Biochemist: The site on this Duganella pectinesterase, perhaps just one domain of it, mixes exposed leucine and tyrosine with charges of both signs. A nanobody has to cover the greasy parts without burying a charge unpartnered.

Target: MEGTVPRSFTVYKKNVAANTLVSLGGNGSATYNNYAVIVKPVIANLVVGDTLNAANWSVQGNLQPGDSLYGDRTVTIATLPSAYSGADWIRSANSSKAYTGAAQVRFTVTRNATLAVALDDRIAPAPAWLAAWTATTDTLTDDENGESRSFRIYTKPVVANTQVTLGDAGTTIYNNYLVMVK

Starting nanobody: QVQLVESGGGSVQAGGSLRLSCAASGSTSRIYNVGWFRQAPGKEREGVAALTWSGGRTYYADSVKGRFTVSLDNAKNTVYLQMNSLKPEDTALYYCAALVLDPDGGGDPDAKYYWGQGTQVTVSA

Predicted starting complex, target first:
Amino acid sequence: MEGTVPRSFTVYKKNVAANTLVSLGGNGSATYNNYAVIVKPVIANLVVGDTLNAANWSVQGNLQPGDSLYGDRTVTIATLPSAYSGADWIRSANSSKAYTGAAQVRFTVTRNATLAVALDDRIAPAPAWLAAWTATTDTLTDDENGESRSFRIYTKPVVANTQVTLGDAGTTIYNNYLVMVK
Amino acid sequence: QVQLVESGGGSVQAGGSLRLSCAASGSTSRIYNVGWFRQAPGKEREGVAALTWSGGRTYYADSVKGRFTVSLDNAKNTVYLQMNSLKPEDTALYYCAALVLDPDGGGDPDAKYYWGQGTQVTVSA
Repeated sequence: MEGTVPRSFTVYKKNVAANTLVSLGGNGSATYNNYAVIVKPVIANLVVGDTLNAANWSVQGNLQPGDSLYGDRTVTIATLPSAYSGADWIRSANSSKAYTGAAQVRFTVTRNATLAVALDDRIAPAPAWLAAWTATTDTLTDDENGESRSFRIYTKPVVANTQVTLGDAGTTIYNNYLVMVK
Repeated sequence: QVQLVESGGGSVQAGGSLRLSCAASGSTSRIYNVGWFRQAPGKEREGVAALTWSGGRTYYADSVKGRFTVSLDNAKNTVYLQMNSLKPEDTALYYCAALVLDPDGGGDPDAKYYWGQGTQVTVSA
């Protein structure tokens, strides 16, 4: 009766930029096992502290105009700076704007990246946890049943495997923020 | 406006069970989601379990999956948390919370959190 015999595999790693075409060749052997391909997600370990809205949060890829901005609304992205086209991102719940706890969401960014938050322009001042980030001149807009809302983009550099905690939206009456990684 | 009143907390030995209740009153027809949070001394408040007010979707924190069950009695406007196989690390003040959508807030509905006062759960080793 034969038991399970473990096999060792050498792990090779390469970081790739978003939208990079990756070509993989043969393993160099006709007789050994083929290699396994592991794609480490850019945004991992999503924990929504705003538990009542957690089902409406999700990790997304390939951010584009026309995408649903929130998991709990039909609002779409109308305009998006080209630097964020194709980005990994987090679709949030708009109703999470009502959550005032210090930790609305936690996640890990698994590569060196720029973390970006788009905050509803009507929110002034920015919440304290965001005010320390770099406020850029970039904006994105949504399509809210024929009305458009503008969102200011704030950025923070992050190193690989950084756990990130984001706080509240700064108001309970406007829109919740959007999270992007580029 | 919504009021939430929790009950059912208490002391129990590890391995035991408790059932928490949260009675909602007021403008309960505007409740969208409801659930449970907990906070142990010196820790951040954390979400435990949630469900939609109309039923269907549920959420559980990883630390409680398989041990806790959240449910709703629509006729009584009451949310329950059945806690089985309790551990000392479940010791905390448990809060009921409701998320209410308010259409009077303009084009996009306002969203508001309402919180109960909390009920203490203590689990002895």

Structural biologist: Numbering is sequential along each chain, not by antibody convention. All structures and binding effects here are computed and would need experimental confirmation.

Biochemist: The binder's D110, in CDR3, grazes target K97 and I173. Tell me what D110Q does to affinity.

Structural biologist: Leaves it about unchanged, by prediction, so the start remains the incumbent. Glutamine brushes target T172 and I173, while binder W115 loses target Y99. The charge seems dispensable here.

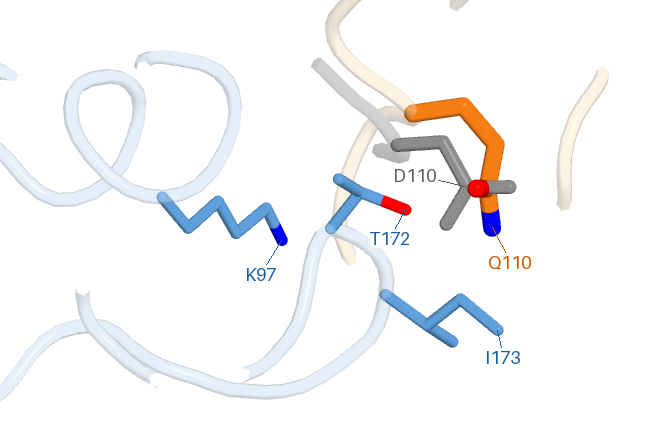
D110Q beside target K97, T172 and I173, with the old side chain gray, the new orange and target residues blue. Throughout, dashed lines are the polar contacts of just the one model drawn; some don't hold up in repeat predictions, and the text doesn't count them.

Biochemist: Binder N33, in CDR1, hydrogen-bonds to target L52's backbone, and D108, in CDR3, bonds with target R73, K97 and N94. Would N33Y, D108F and D110T together outcompete the incumbent?

Structural biologist: No, the variant is predicted to lose badly, with no reliable docking. Phenylalanine cannot form salt bridges and tyrosine probably cannot mimic asparagine's bond, but the swaps can't be separated.

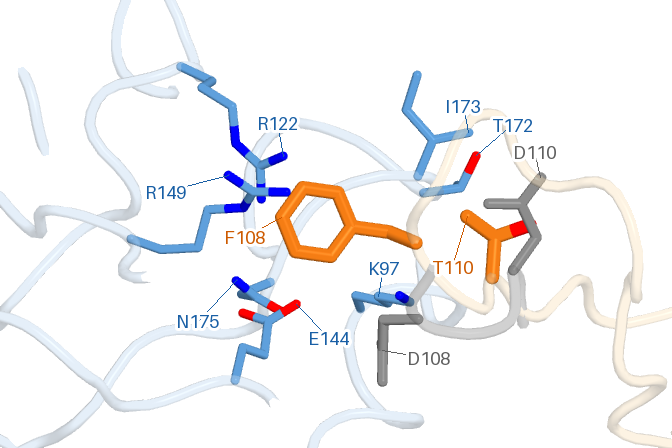
D108F and D110T overlaid on the earlier pose, near target K97, E144, T172 and I173.

Biochemist: Is N33F with D110P, at the same L52 contact and peripheral aspartate, bad news for binding?

Structural biologist: Yes, very bad in the model, which finds no convincing placement. Phenylalanine has no hydrogen-bonding side chain, and proline constrains the loop; either could be responsible.

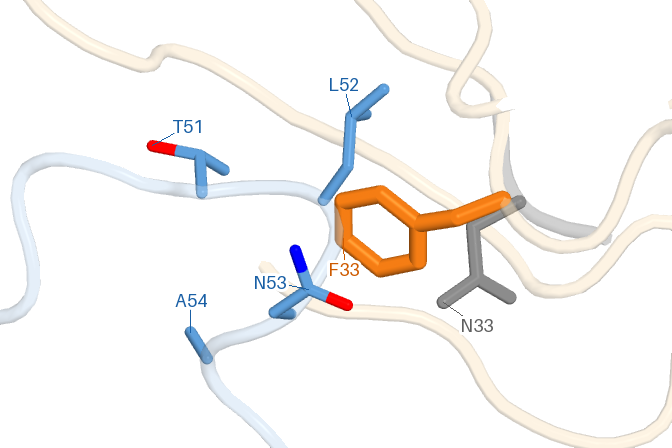
N33F overlaid on the earlier pose, beside target T51, L52, N53 and A54.

Biochemist: Binder L101, in CDR3, just brushes target S95. With L101E, would the complex be more or less stable?

Structural biologist: Less stable, as computed. Glutamate finds no lasting partner, and binder D108 loses its salt bridge to target K97. Perhaps leucine supports the loop's shape.

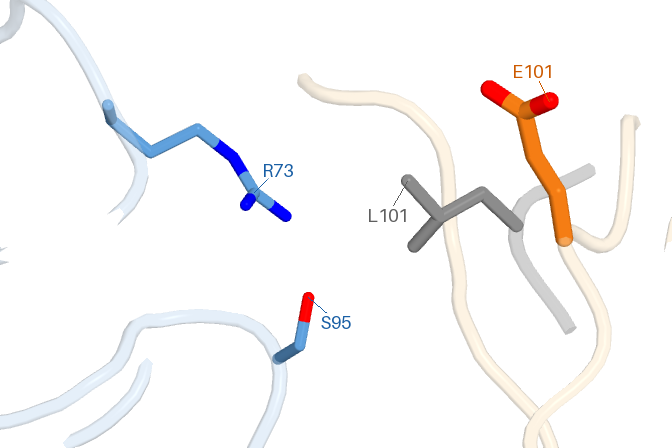
L101E near target R73 and S95.

Biochemist: Binder T58, in CDR2, has no regular target contact. Would T58L bind less well than the incumbent?

Structural biologist: No, it is predicted to bind better, and becomes the incumbent. Leucine makes no lasting contact either, so the interface doesn't explain the gain.

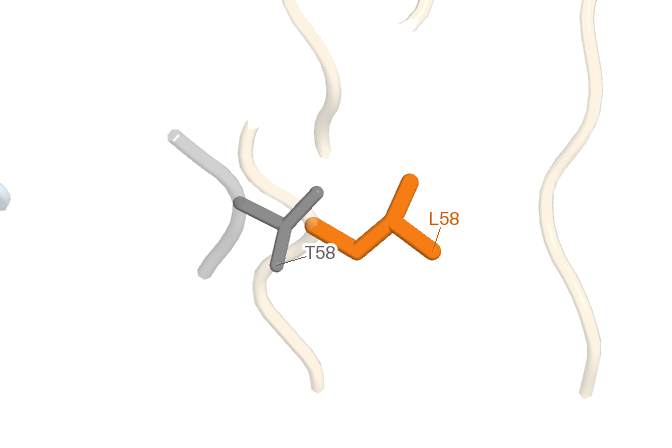
T58L, with no target residue close enough to draw.

Biochemist: Binder G107, in CDR3, also lacks a partner. What does G107Y do to affinity?

Structural biologist: Predicted affinity stays about level, so glycine stays. Tyrosine lies against target E144 and N145 and hydrogen-bonds to the latter. Lost glycine flexibility may offset those contacts.

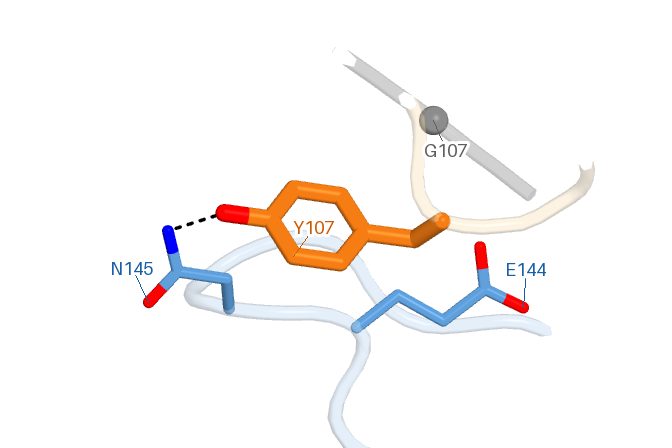
G107Y beside target E144 and N145.

Biochemist: Binder G35 in CDR1 and A98 in CDR3 skim target L52, while binder L99 rests against it. Would G35P, A98I and L99E together outcompete the incumbent?

Structural biologist: No, they are expected to lose heavily, and no trustworthy complex emerges. Charge beside leucine, extra bulk or a proline-distorted strand could each contribute.

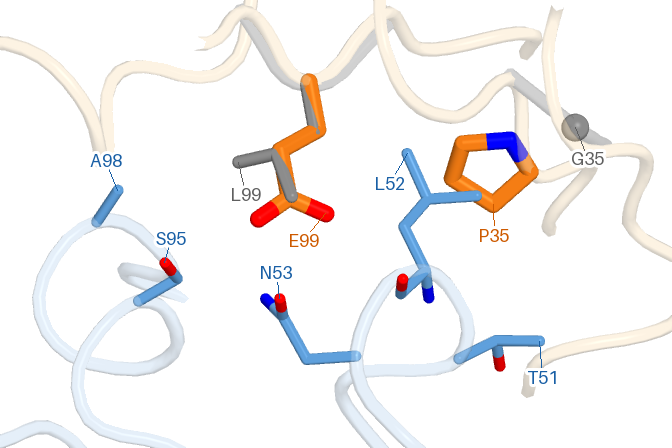
L99E and G35P overlaid on the earlier pose, near target T51, L52, N53, S95 and A98.

Biochemist: Binder R57, in CDR2, touches target A55; D102, in CDR3, has no steady partner. Is R57V with D102S bad news?

Structural biologist: No, good news by prediction, and this is the new incumbent. Neither new residue holds the target, and binder F37 loses target T51. Shedding unpaired charges might help, but the contacts offer no explanation.

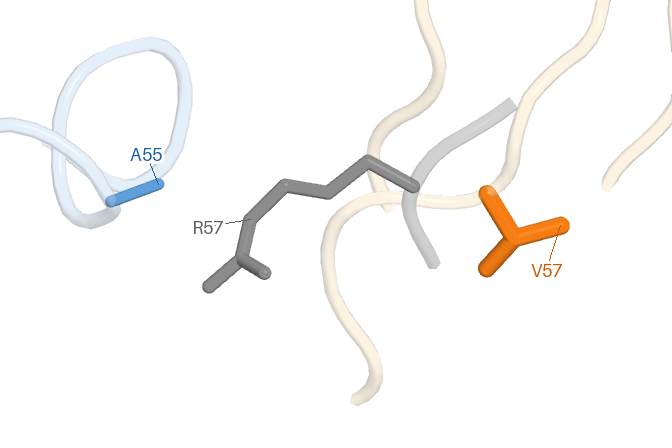
R57V near target A55.

Biochemist: In the incumbent's CDR3, D104 and G107 lack partners, while D108 bonds with target R73 and N94 but sits near the like-charged E144. With D104T, G107Y and D108E, is the complex more or less stable?

Structural biologist: More stable in the model, and all three carry forward. E108 bridges to both target R73 and K97 and keeps N94. Y107 hydrogen-bonds to target T74 and covers V75, E144 and N145; T104 stays unengaged. Binder P109 and D110 gain hydrogen bonds to target K97 and T172 respectively, though P109 leaves R73 and binder A111 leaves S95. Glutamate's reach may reseat the loop. G107Y alone was neutral earlier, so no single swap earns the credit.

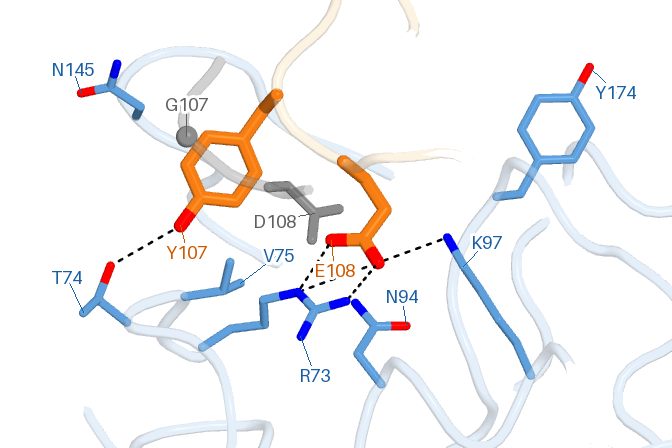
D108E and G107Y among target R73, T74, V75, N94, K97 and N145.

Biochemist: Binder A50, in CDR2, touches target L52, and Y107 has those new contacts. Would A50V with Y107I bind less well?

Structural biologist: Yes, far less well, as predicted. Valine touches target T51 and L52, but binder F37 loses target Y99. Isoleucine meets target E144 and E147, giving up T74, V75 and N145. Crowding by valine or loss of the phenol could be the cause.

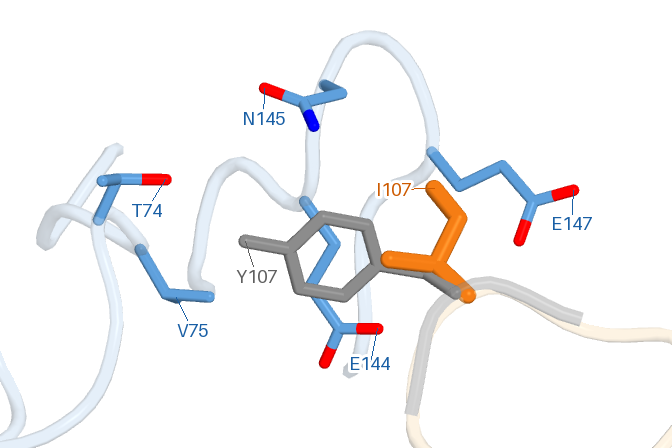
Y107I near target T74, V75, E144, N145 and E147.

Biochemist: Binder N33 still bonds to target L52, and D110 now holds target T172 and I173. Tell me what N33Y with D110N does to affinity.

Structural biologist: Lowers it sharply, by prediction, leaving no dependable pose. Every variant with a ring at 33 has lost its docking, which suggests asparagine matters, though each also changes 110.

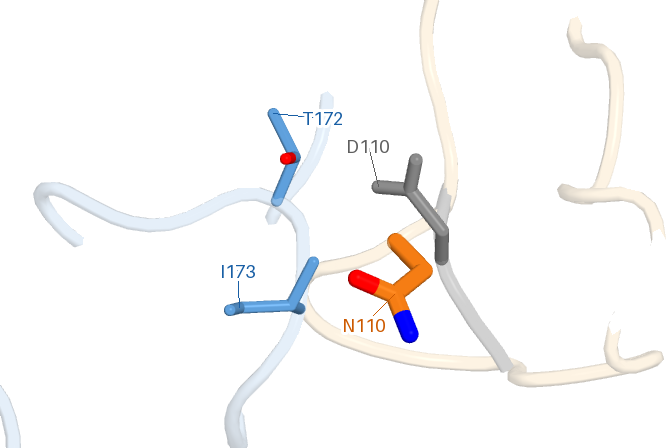
D110N overlaid on the earlier pose, beside target T172 and I173.

Biochemist: Binder A111, in CDR3, nestles against target K97 and bonds backbone to backbone with T172. Would A111N outcompete the incumbent?

Structural biologist: No, it is predicted to lose by a wide margin. Asparagine touches target S95 and K97, but the T172 bond goes. Binder Y107 loses target T74 and V75, and E108 no longer lies against K97. The larger side chain probably displaces the loop.

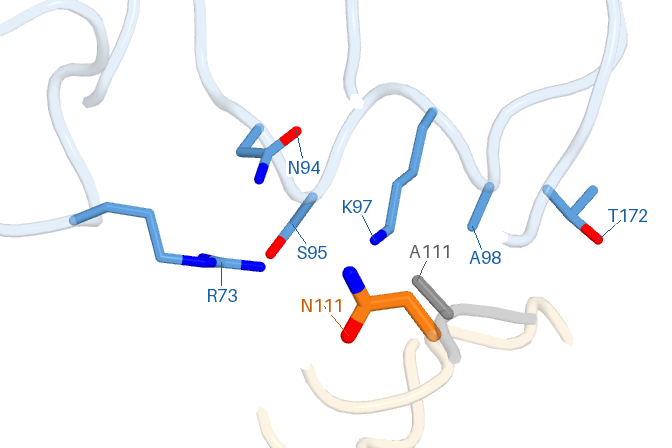
A111N among target R73, N94, S95, K97, A98 and T172.

Biochemist: Binder Y59, in CDR2, leans on target T51, binder A98 skims L52, and D110 holds T172 and I173. Are Y59I, A98L and D110N together bad news?

Structural biologist: Yes, very bad in the prediction. The nanobody docks differently, with I59 against target L24 and V37, and L98 and N110 unengaged. Several original contacts may have weakened at once.

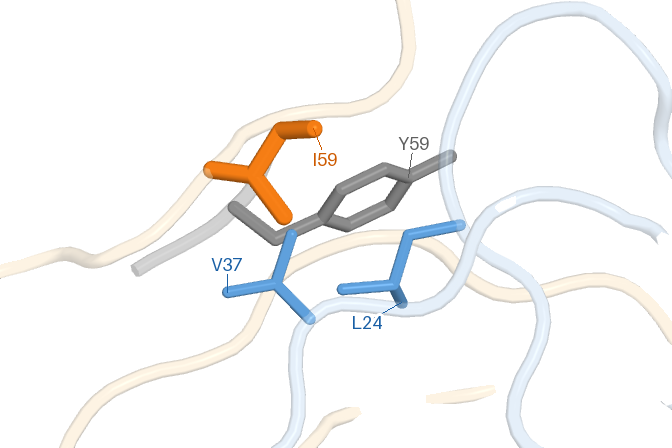
Y59I beside target L24 and V37, with the old binder overlaid on the new pose.

Biochemist: Binder Y107 and E108 span the target patch from R73 and T74 to K97 and N145. Would Y107G with E108G make the complex more or less stable?

Structural biologist: Less stable, as modelled. The glycines only graze target E144 and R73. Binder D110 trades target T172 for a salt bridge to K97, P109 loses its K97 bond, and A111 regains S95. That rearrangement apparently compensates only partly.

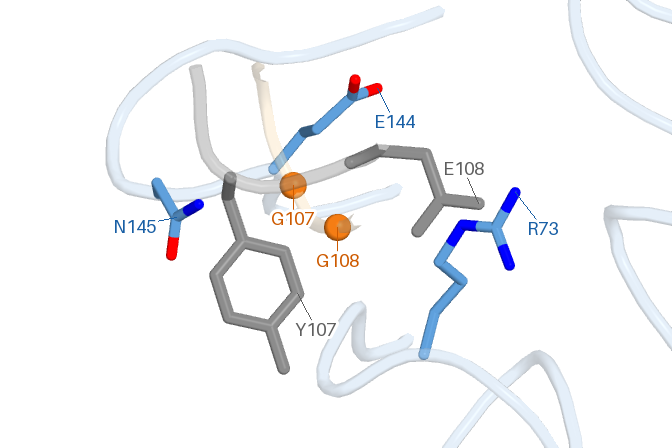
E108G and Y107G near target R73, E144 and N145, with the old binder overlaid on the new pose.

Biochemist: Binder Y32, in CDR1, brushes target N53, N56, D72 and S95; binder A98 skims L52, and A111 holds K97 and T172. Would Y32N, A98S and A111H together bind less well?

Structural biologist: Yes, less well by prediction. N32 falls out of contact, and S98 still skims L52. H111 hydrogen-bonds to target R73 and S95, but binder A50 loses L52, and Y107 and D110 lose their bonds to target T74 and T172. Bulk at 111 may again shift the loop, though it isn't isolated here.

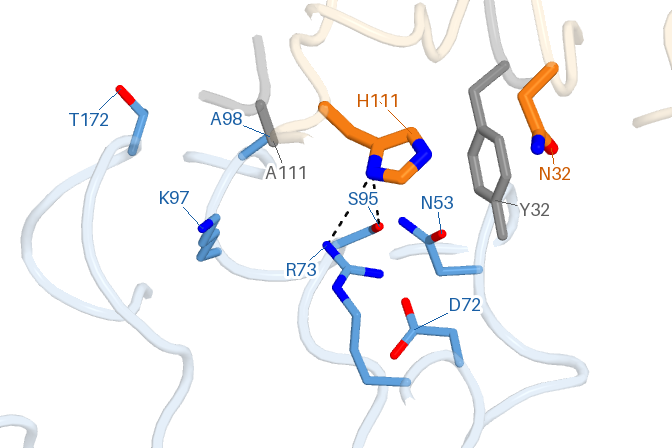
A111H and Y32N among target N53, D72, R73, S95, K97 and T172.

Biochemist: Which design comes out best?

Structural biologist: The one carrying R57V, T58L, D102S, D104T, G107Y and D108E, with a confidently modelled interface and far better predicted binding than the start.

Final nanobody: QVQLVESGGGSVQAGGSLRLSCAASGSTSRIYNVGWFRQAPGKEREGVAALTWSGGVLYYADSVKGRFTVSLDNAKNTVYLQMNSLKPEDTALYYCAALVLSPTGGYEPDAKYYWGQGTQVTVSA

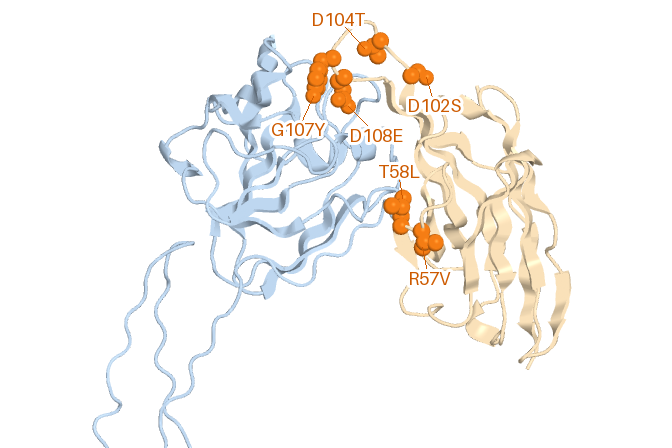
The final complex, with the target pale blue, the binder pale orange and changed side chains as orange spheres.

Biochemist: So what does this target want?

Structural biologist: The predictions favor covering target T51, L52 and Y99 with the binder's hydrophobic F37, A50, Y59, Y113 and W115. Around these, binder N33 bonds to L52's backbone, Y113 to target D50, and framework E44 pairs with target R106. In CDR3 they favor glutamate at 108 for target R73, K97 and N94, together with tyrosine at 107 for T74, and a small alanine at 111, which lets the loop lie close to T172.

They disfavor asparagine at binder 111 and glutamate at 101. On evidence from combined swaps only, they also argue against rings at 33, bulk at 50 or 98, charge at 99, and stripping the side chains from 107 and 108.